Interviewer: What is the target?

Designer: The KIND domain of human protein spire homolog 2. The site combines helices bearing aromatic side chains with acidic loops.

Interviewer: The target sequence is: LSLEEVLKAYEQPLNEEQAWAVCFQGCRGLRGSPGRRLRDTGDLLLRGDGSVGAREPEAAEPATMVVPLASSEAQTVQSLGFAIYRALDWGLDESEERELSPQLERLIDLMANNDSEDSGCGAADEGYGGPEEEEEAEGVPRSVRTFAQAMRLCAARLTDPRGAQAHYQAVCRALFVETLEL

The starting minibinder, 91 residues long, is: SEAVIREHLERGERMVGVIRKAIENGYSPEEIRQFRVNRMKALGRSFERHYAAALGGLSPEEAERRAREARARLMAYLSARIDRVYEEAAQ

Structure prediction before any mutation:
Amino acid sequence: LSLEEVLKAYEQPLNEEQAWAVCFQGCRGLRGSPGRRLRDTGDLLLRGDGSVGAREPEAAEPATMVVPLASSEAQTVQSLGFAIYRALDWGLDESEERELSPQLERLIDLMANNDSEDSGCGAADEGYGGPEEEEEAEGVPRSVRTFAQAMRLCAARLTDPRGAQAHYQAVCRALFVETLEL
Amino acid sequence: SEAVIREHLERGERMVGVIRKAIENGYSPEEIRQFRVNRMKALGRSFERHYAAALGGLSPEEAERRAREARARLMAYLSARIDRVYEEAAQ
């Protein structure tokens, strides 16, 4: 099922826990991807086991599969962040508003707006080839440019971060099963 | 009051940045419209609520009036920022 099909079946946006789960499982499933950009919620596939992946392009049309040559993990993370925003806003009318929790909004903003191309402070903070060991002790990261970084942030908000994979997989699986039963 | 303004300006600038990146990634203003509308509404109502609460020594009615006026200015500022982003992309 595509995320777009799920949203149409429910006729309402994702709740916040589902957004965290789609973010985590999406990052996990896209890590092997060659920097494919996601155009919309229809490009995210939820599977019966709770995994999330990208819709496969038509095999007969290589030109329709062409991603800009500058595609990167950072660009895929940007597009995933924006697709999650579209899912959180799905179907809201003019009288409705949705205020997101600060933690979720911050993560998705940092993913969708992750190009810190000439921030000397950000470059110094990461160092040359710096590891992704930093936690959000007192401040937030300046950008979220990798799948691993986004997954760590999704895990860090849980009471037990080591259970993140099982938890988010279960949330995505429940979403899939509930959608089939509509 | 000044802290509330700073926090909501920072949220607003992040929203502008998201829009800029979406355009760079090939989304049209029409594809961004729902995001823009919904995020602006949420930001504006959050600002109005927190700004009014931060005003001391005023009647509830006067605090709400001032918050609506300040919200209108914030929304106009951010809308102009977004419009500039669209114009730059169309050049």
């Amino acid at each position: 099922l595509s995320l777009e099909e799920v949203l149409k079946a429910y006729e309402q946006p994702l709740n916040e826990e589902q957004a965290w789960a789609v973010c985590f499982q999406g990052c996990r499933g896209l890590r092997g991807s060659p920097g494919r950009r996601l155009r919309d919620t229809g490009d995210l596939l939820l599977r019966g086991d709770g995994s999330v992946g990208a819709r496969e392009p038509e095999a007969a049309e290589p030109a329709t599969m062409v991603v800009p040559l500058a595609s990167s993990e950072a660009q895929t993370v940007q597009s995933l962040g924006f697709a999650i925003y579209r899912a959180l806003d799905w179907g809201l009318d003019e009288s409705e508003e949705r205020e997101l929790s600060p933690q979720l909004e911050r993560l998705i903003d940092l993913m969708a707006n992750n190009d810190s191309e000439d921030s000397g402070c950000g470059a110094a903070d990461e160092g040359y080839g710096g590891p992704e060991e930093e936690e959000e002790a007192e401040g937030v990261p300046r950008s979220v440019r990798t799948f691993a970084q986004a997954m760590r942030l999704c895990a860090a908000r849980l009471t037990d971060p080591r259970g993140a994979q099982a938890h988010y997989q279960a949330v995505c699986r429940a979403l899939f099963v509930e959608t089939l039963e509509l | 009051s000044e802290a509330v303004i700073r926090e909501h300006l920072e949220r607003g600038e992040r929203m502008v940045g998201v829009i800029r990146k979406a355009i760079e990634n090939g989304y049209s203003p029409e594809e961004i419209r729902q995001f823009r509308v919904n995020r602006m509404k949420a930001l504006g109502r959050s600002f109005e609520r927190h700004y009014a609460a931060a005003l001391g020594g005023l009647s509830p009615e006067e605090a709400e009036r001032r918050a609506r006026e300040a919200r209108a200015r914030l929304m106009a500022y951010l809308s102009a920022r977004i419009d500039r982003v669209y114009e730059e992309a169309a050049q």

How are edits judged?

Designer: Each step is compared with the baseline, the best design so far. All structures and binding changes are computed predictions, not observations.

Interviewer: Binder R14, in helix 1, forms a salt bridge with target D109 near the like-charged R106. Is R14W an improvement or a regression?

Designer: A large predicted regression. No reliable pose emerges, so the lost salt bridge is only a possible cause.

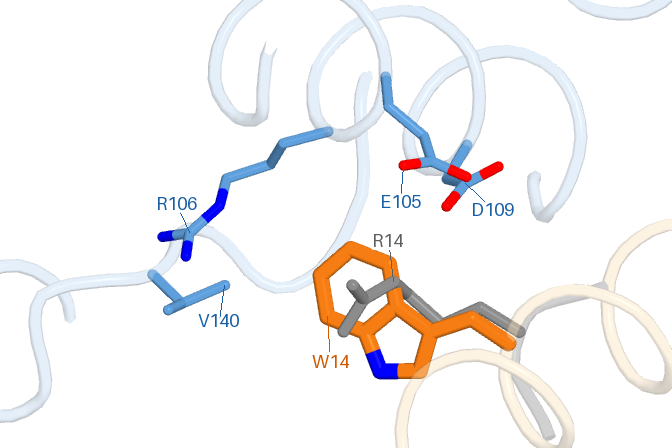
R14W near target E105, R106 and D109, with the old side chain gray, the new one orange and target residues blue. Throughout, dashed lines are the polar contacts of just the one model drawn; the text counts only contacts that most of the models share.

Interviewer: Binder G17 grazes target N113, and binder K21 rests against it. Tell me what R14H, G17T and K21R together do to affinity.

Designer: They lower predicted affinity sharply. The binder's placement becomes uncertain, and no single edit can be blamed.

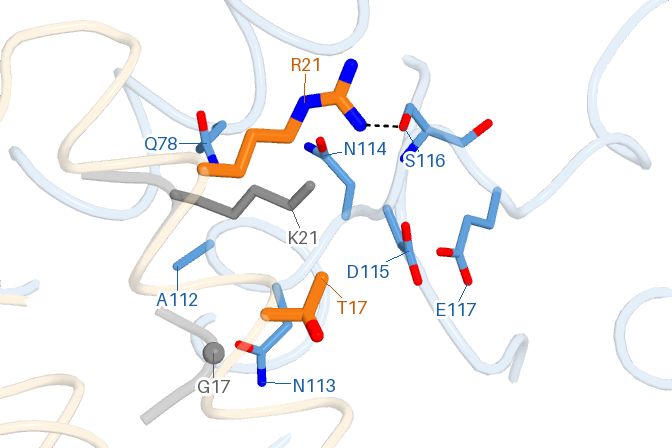
K21R and G17T near target A112, N113 and D115.

Interviewer: Binder N38, in helix 2, lies against target D89 and L92. Suppose N38Y were introduced. What would happen?

Designer: Binding is predicted to weaken greatly, with no dependable pose. A rigid ring may fit poorly there.

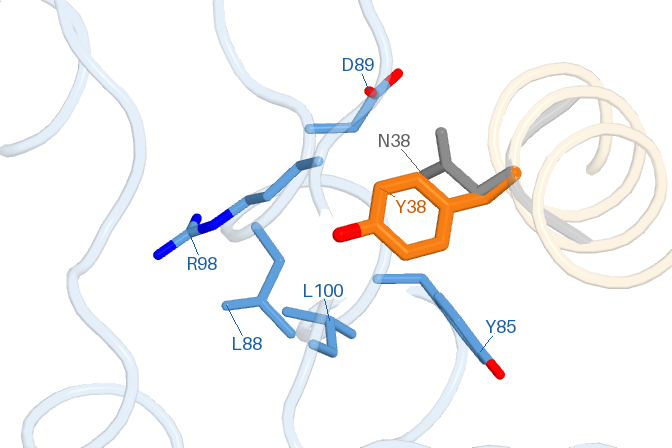
N38Y near target Y85, D89 and R98, with the old binder laid onto the new pose.

Interviewer: Binder A22, in helix 1, touches target F82. Would you expect A22M to help?

Designer: Yes, the predicted gain is large, and it enters the baseline. Methionine also meets F82, and its longer nonpolar chain probably covers the ring better. Binder R14 and V18 gain backbone hydrogen bonds to target N113.

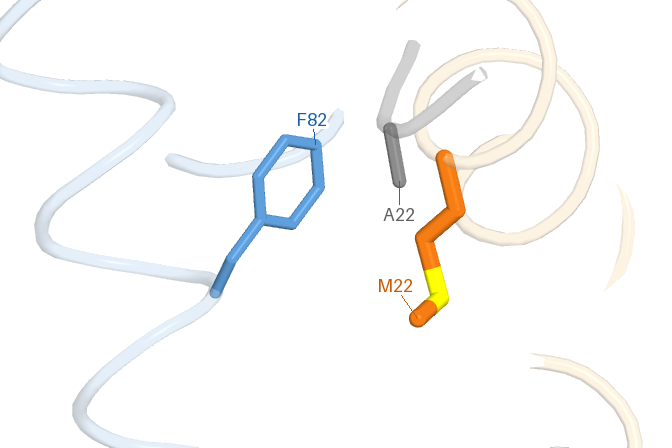
A22M beside target F82.

Interviewer: Binder N38 still touches target D89. Does the N38R variant retain less affinity?

Designer: Yes, less is predicted, although arginine pairs with target D89 and hydrogen-bonds to the D93 and E96 backbones. Binder V18 loses target F82, and binder R14 loses its bonds to target E105 and N113, so the local gains may cost helix 1 its fit.

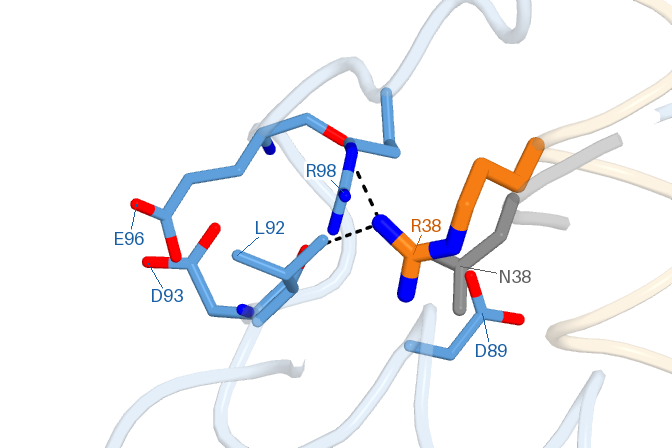
N38R among target D89, D93 and E96.

Interviewer: Binder R11 pairs with target E99 and E105, binder V18 meets target F82, A112 and N113, and binder F35 touches target Y85. Are R11Y, V18N and F35W together an improvement or a regression?

Designer: A severe computed regression, without a trustworthy pose. Removing a charge, making a nonpolar contact polar and enlarging a ring could each contribute.

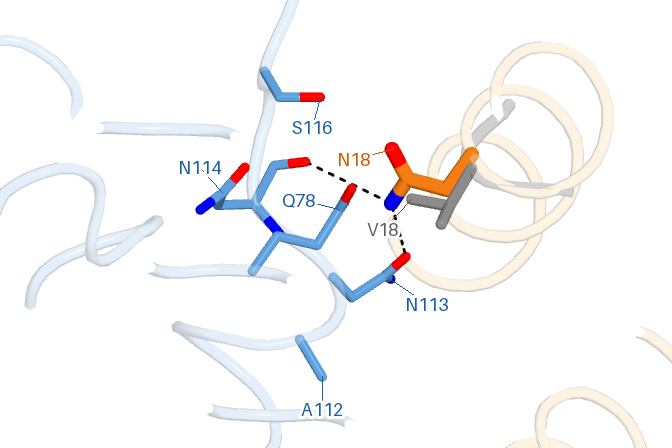
V18N near target A112 and N113, with the old binder laid onto the new pose.

Interviewer: Binder G26, in a loop, just brushes target R39. Tell me what V18Y, G26D and N38R do to affinity.

Designer: They leave it about unchanged in the prediction, so the baseline stays. The tyrosine adds target Y85 and D109, the arginine pairs with target D89, and the aspartate finds no lasting partner. The pose shifts and binder M22 loses target F82, so gains and losses may cancel.

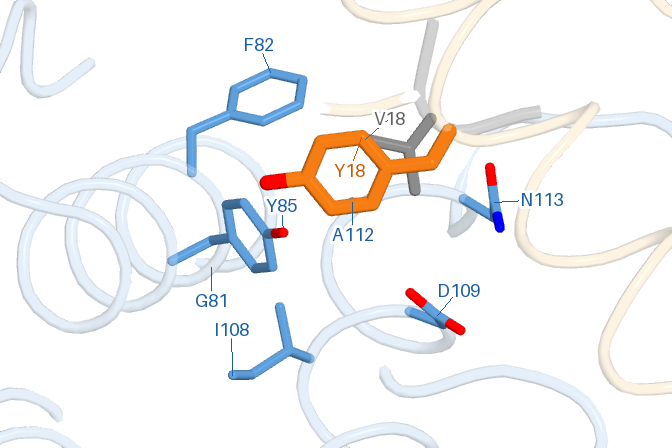
V18Y among target F82, Y85, D109 and A112.

Interviewer: Binder N25, ending helix 1, hydrogen-bonds to target R37 and Q78 and touches F82. Suppose N25K were introduced?

Designer: Modelled binding would weaken slightly. Lysine keeps target R37 and reaches S116 and D118, but gives up Q78 and F82, which the shorter amide may suit better.

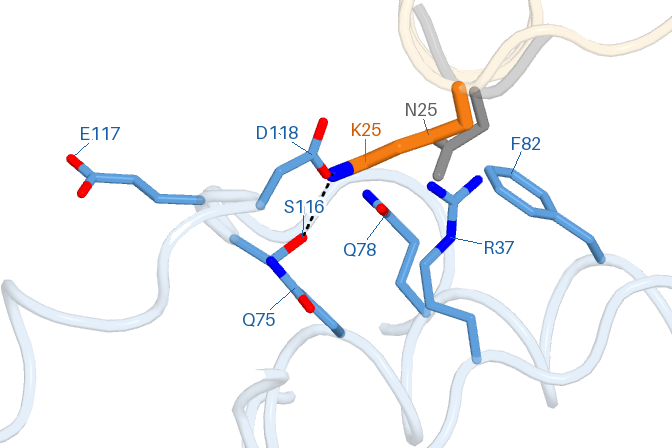
N25K near target R37, Q78, S116 and D118.

Interviewer: Binder R11, in helix 1, has those salt bridges to target E99 and E105. Would you expect R11N to help?

Designer: No, it is expected to hinder engagement badly. Asparagine manages only a hydrogen bond to target E105, suggesting this acidic patch needs reach and positive charge.

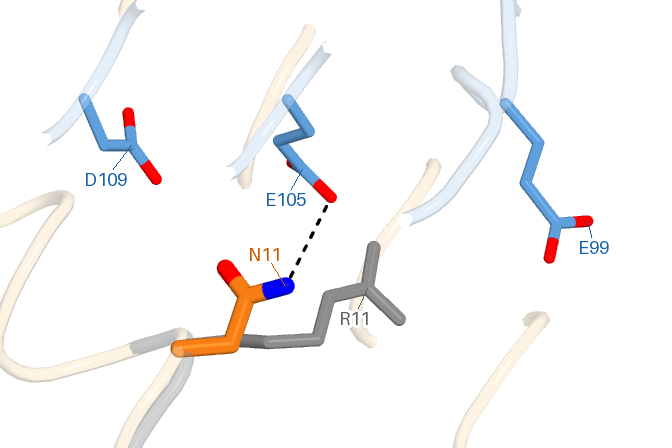
R11N near target E99 and E105.

Interviewer: Binder R14 pairs with target E105 and D109, and binder E31 with target R39, near the like-charged D40. Binder Y86, in helix 3, has no lasting contact. Does the variant with R14W, E31Q and Y86F retain less affinity?

Designer: No, it is predicted to hold slightly more, and all three edits carry forward. Tryptophan lies across target D109, L110 and N113, while binder Q31 and Q34 engage target R86. R14W alone fared badly before A22M, so its value apparently depends on the surrounding sequence.

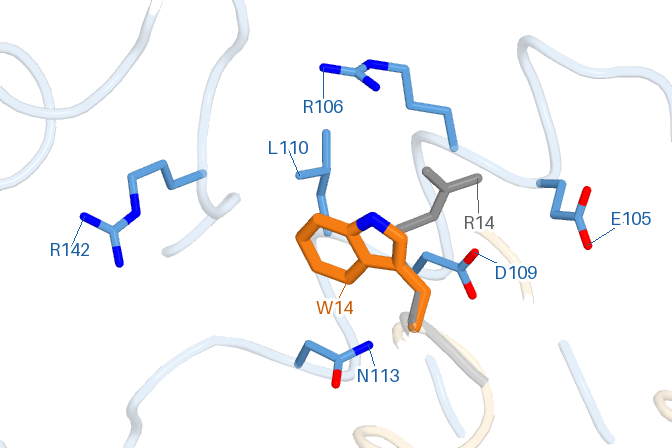
R14W near target D109, L110 and N113.

Interviewer: Binder S79, in helix 3, has no persistent target contact. Is S79D an improvement or a regression?

Designer: A predicted regression. Aspartate has no partner either. Binder Q34 loses its bond to target R86, and binder R39 leaves target L100, but nothing local explains why.

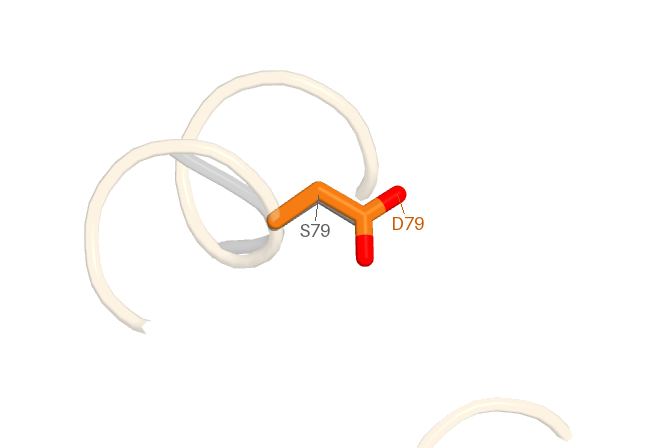
S79D, with no target residue close enough to draw.

Interviewer: Binder H50, in helix 2, also lacks a regular target partner. Tell me what H50Q does to affinity.

Designer: It leaves computed affinity about the same and is not kept. Glutamine likewise stays out of contact, which probably explains it.

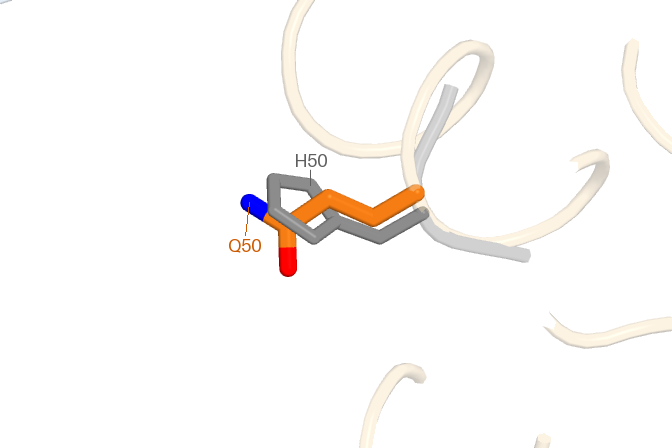
H50Q, with no target residue close enough to draw.

Interviewer: Binder P60, Y77 and S79, all in helix 3, make no sustained target contact. Suppose P60A, Y77K and S79D were introduced together?

Designer: Predicted binding would improve, and this becomes the baseline. The pose shifts, yet none of the new residues engages the target, so their contacts cannot explain it. S79D hurt alone, and being carried along does not show that it helps.

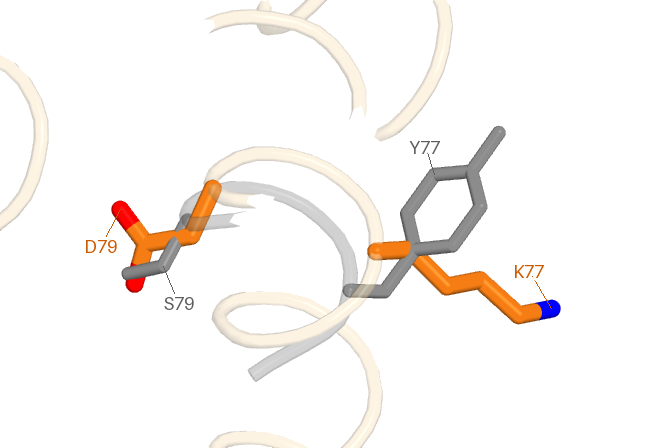
Y77K and S79D, with no target residue close enough to draw.

Interviewer: Binder W14 now also reaches target G130 and P131. Binder S46 touches target E99, and binder R71 pairs with target E97. Would you expect W14R, S46D and R71F to help?

Designer: No, they are predicted to hinder engagement. Arginine regains salt bridges to target E105 and D109 but covers less surface. Aspartate puts negative charge beside target E99, and phenylalanine loses target E97. Any of these could contribute.

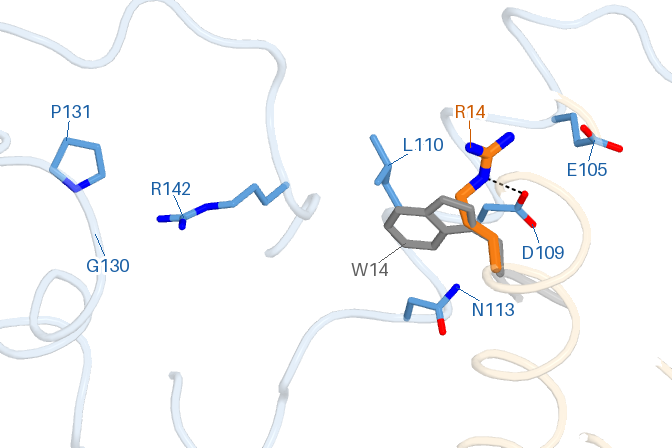
W14R near target E105, D109, G130 and P131.

Interviewer: Binder V18 still meets target F82 and A112, and binder N38 meets target D89. Does the variant with W14R, V18L and N38E retain less affinity?

Designer: Yes, far less is predicted, and no convincing pose forms. Glutamate may repel target D89, though its effect is not isolated.

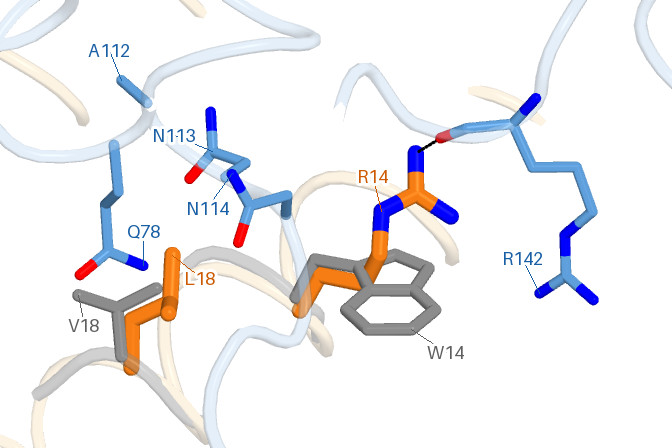
W14R and V18L near target A112, N113 and R142, with the old binder laid onto the new pose.

Interviewer: Binder E13 skims target G129, and binder G17 skims target N113 and G129. Are E13Q and G17E, together with N38L beside target D89, an improvement or a regression?

Designer: A large modelled regression, in a different pose. The new glutamine and glutamate hold no contacts, while leucine sits against target F82, Y85 and R86. Its nonpolar chain may favor that aromatic patch at the original arrangement's expense.

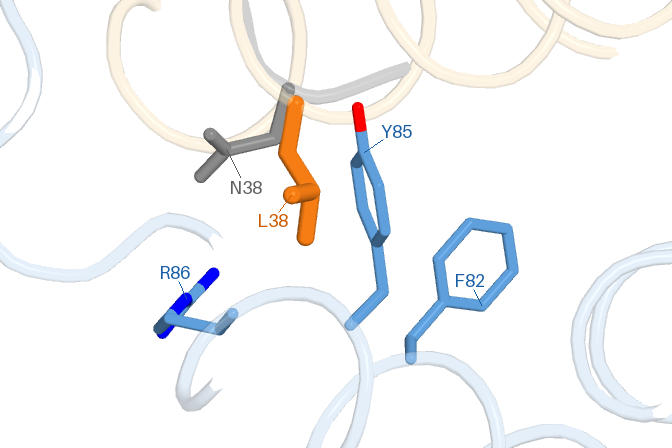
N38L near target F82, Y85 and R86, with the old binder laid onto the new pose.

Interviewer: Binder W14 and G17 still border target N113, and binder M22 rests on target F82. Tell me what W14R, G17S and M22L do to affinity.

Designer: They leave predicted affinity about level, so the baseline stands. Arginine pairs with target D109 and E132, serine hydrogen-bonds to target N113, D118 and S119, and leucine keeps target F82. Binder V18, K21 and N25 slip off that ring as the pose shifts, perhaps offsetting the gains.

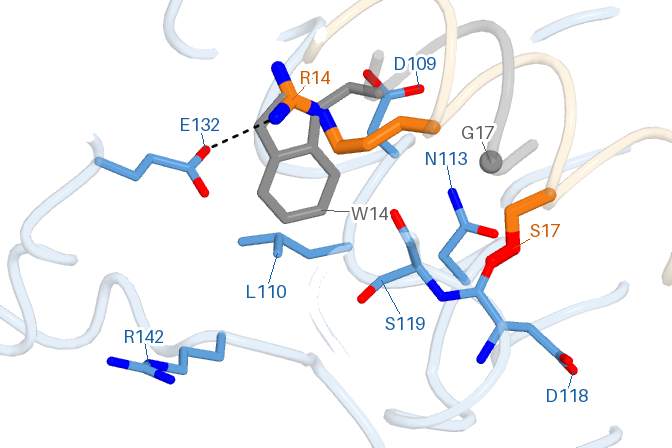
W14R and G17S near target D109, N113, D118 and E132.

Interviewer: Which design is best overall?

Designer: The one carrying R14W, A22M, E31Q, P60A, Y77K, S79D and Y86F. It is predicted to bind far better than the start, with a confidently modelled interface.

Its sequence is: SEAVIREHLERGEWMVGVIRKMIENGYSPEQIRQFRVNRMKALGRSFERHYAAALGGLSAEEAERRAREARARLMAKLDARIDRVFEEAAQ

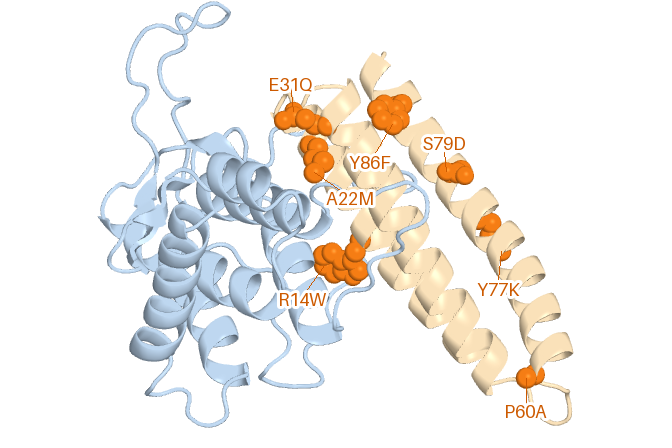
The final complex, with the target pale blue, the binder pale orange and side chains that differ from the start as orange spheres.

Interviewer: What does this target want from a binder?

Designer: The predictions favor nonpolar cover for target F82 and Y85, supplied by binder V18, M22, Y27 and F35. Methionine at 22 is the clearest single gain. They also favor positive side chains facing the target's acids, especially binder R11 at target E105. Binder R39, K41, R45, R49 and R71 line the target's acidic stretch from D89 to E99, though none is tested alone.

Compact amides suit binder positions 25 and 38, while position 14 takes tryptophan or arginine depending on context. The predictions discourage losing binder R11, placing tyrosine or arginine alone at 38 and, less certainly, adding acids at 38 or 46. Extra contacts tend not to pay when they pull helix 1 residues off target F82.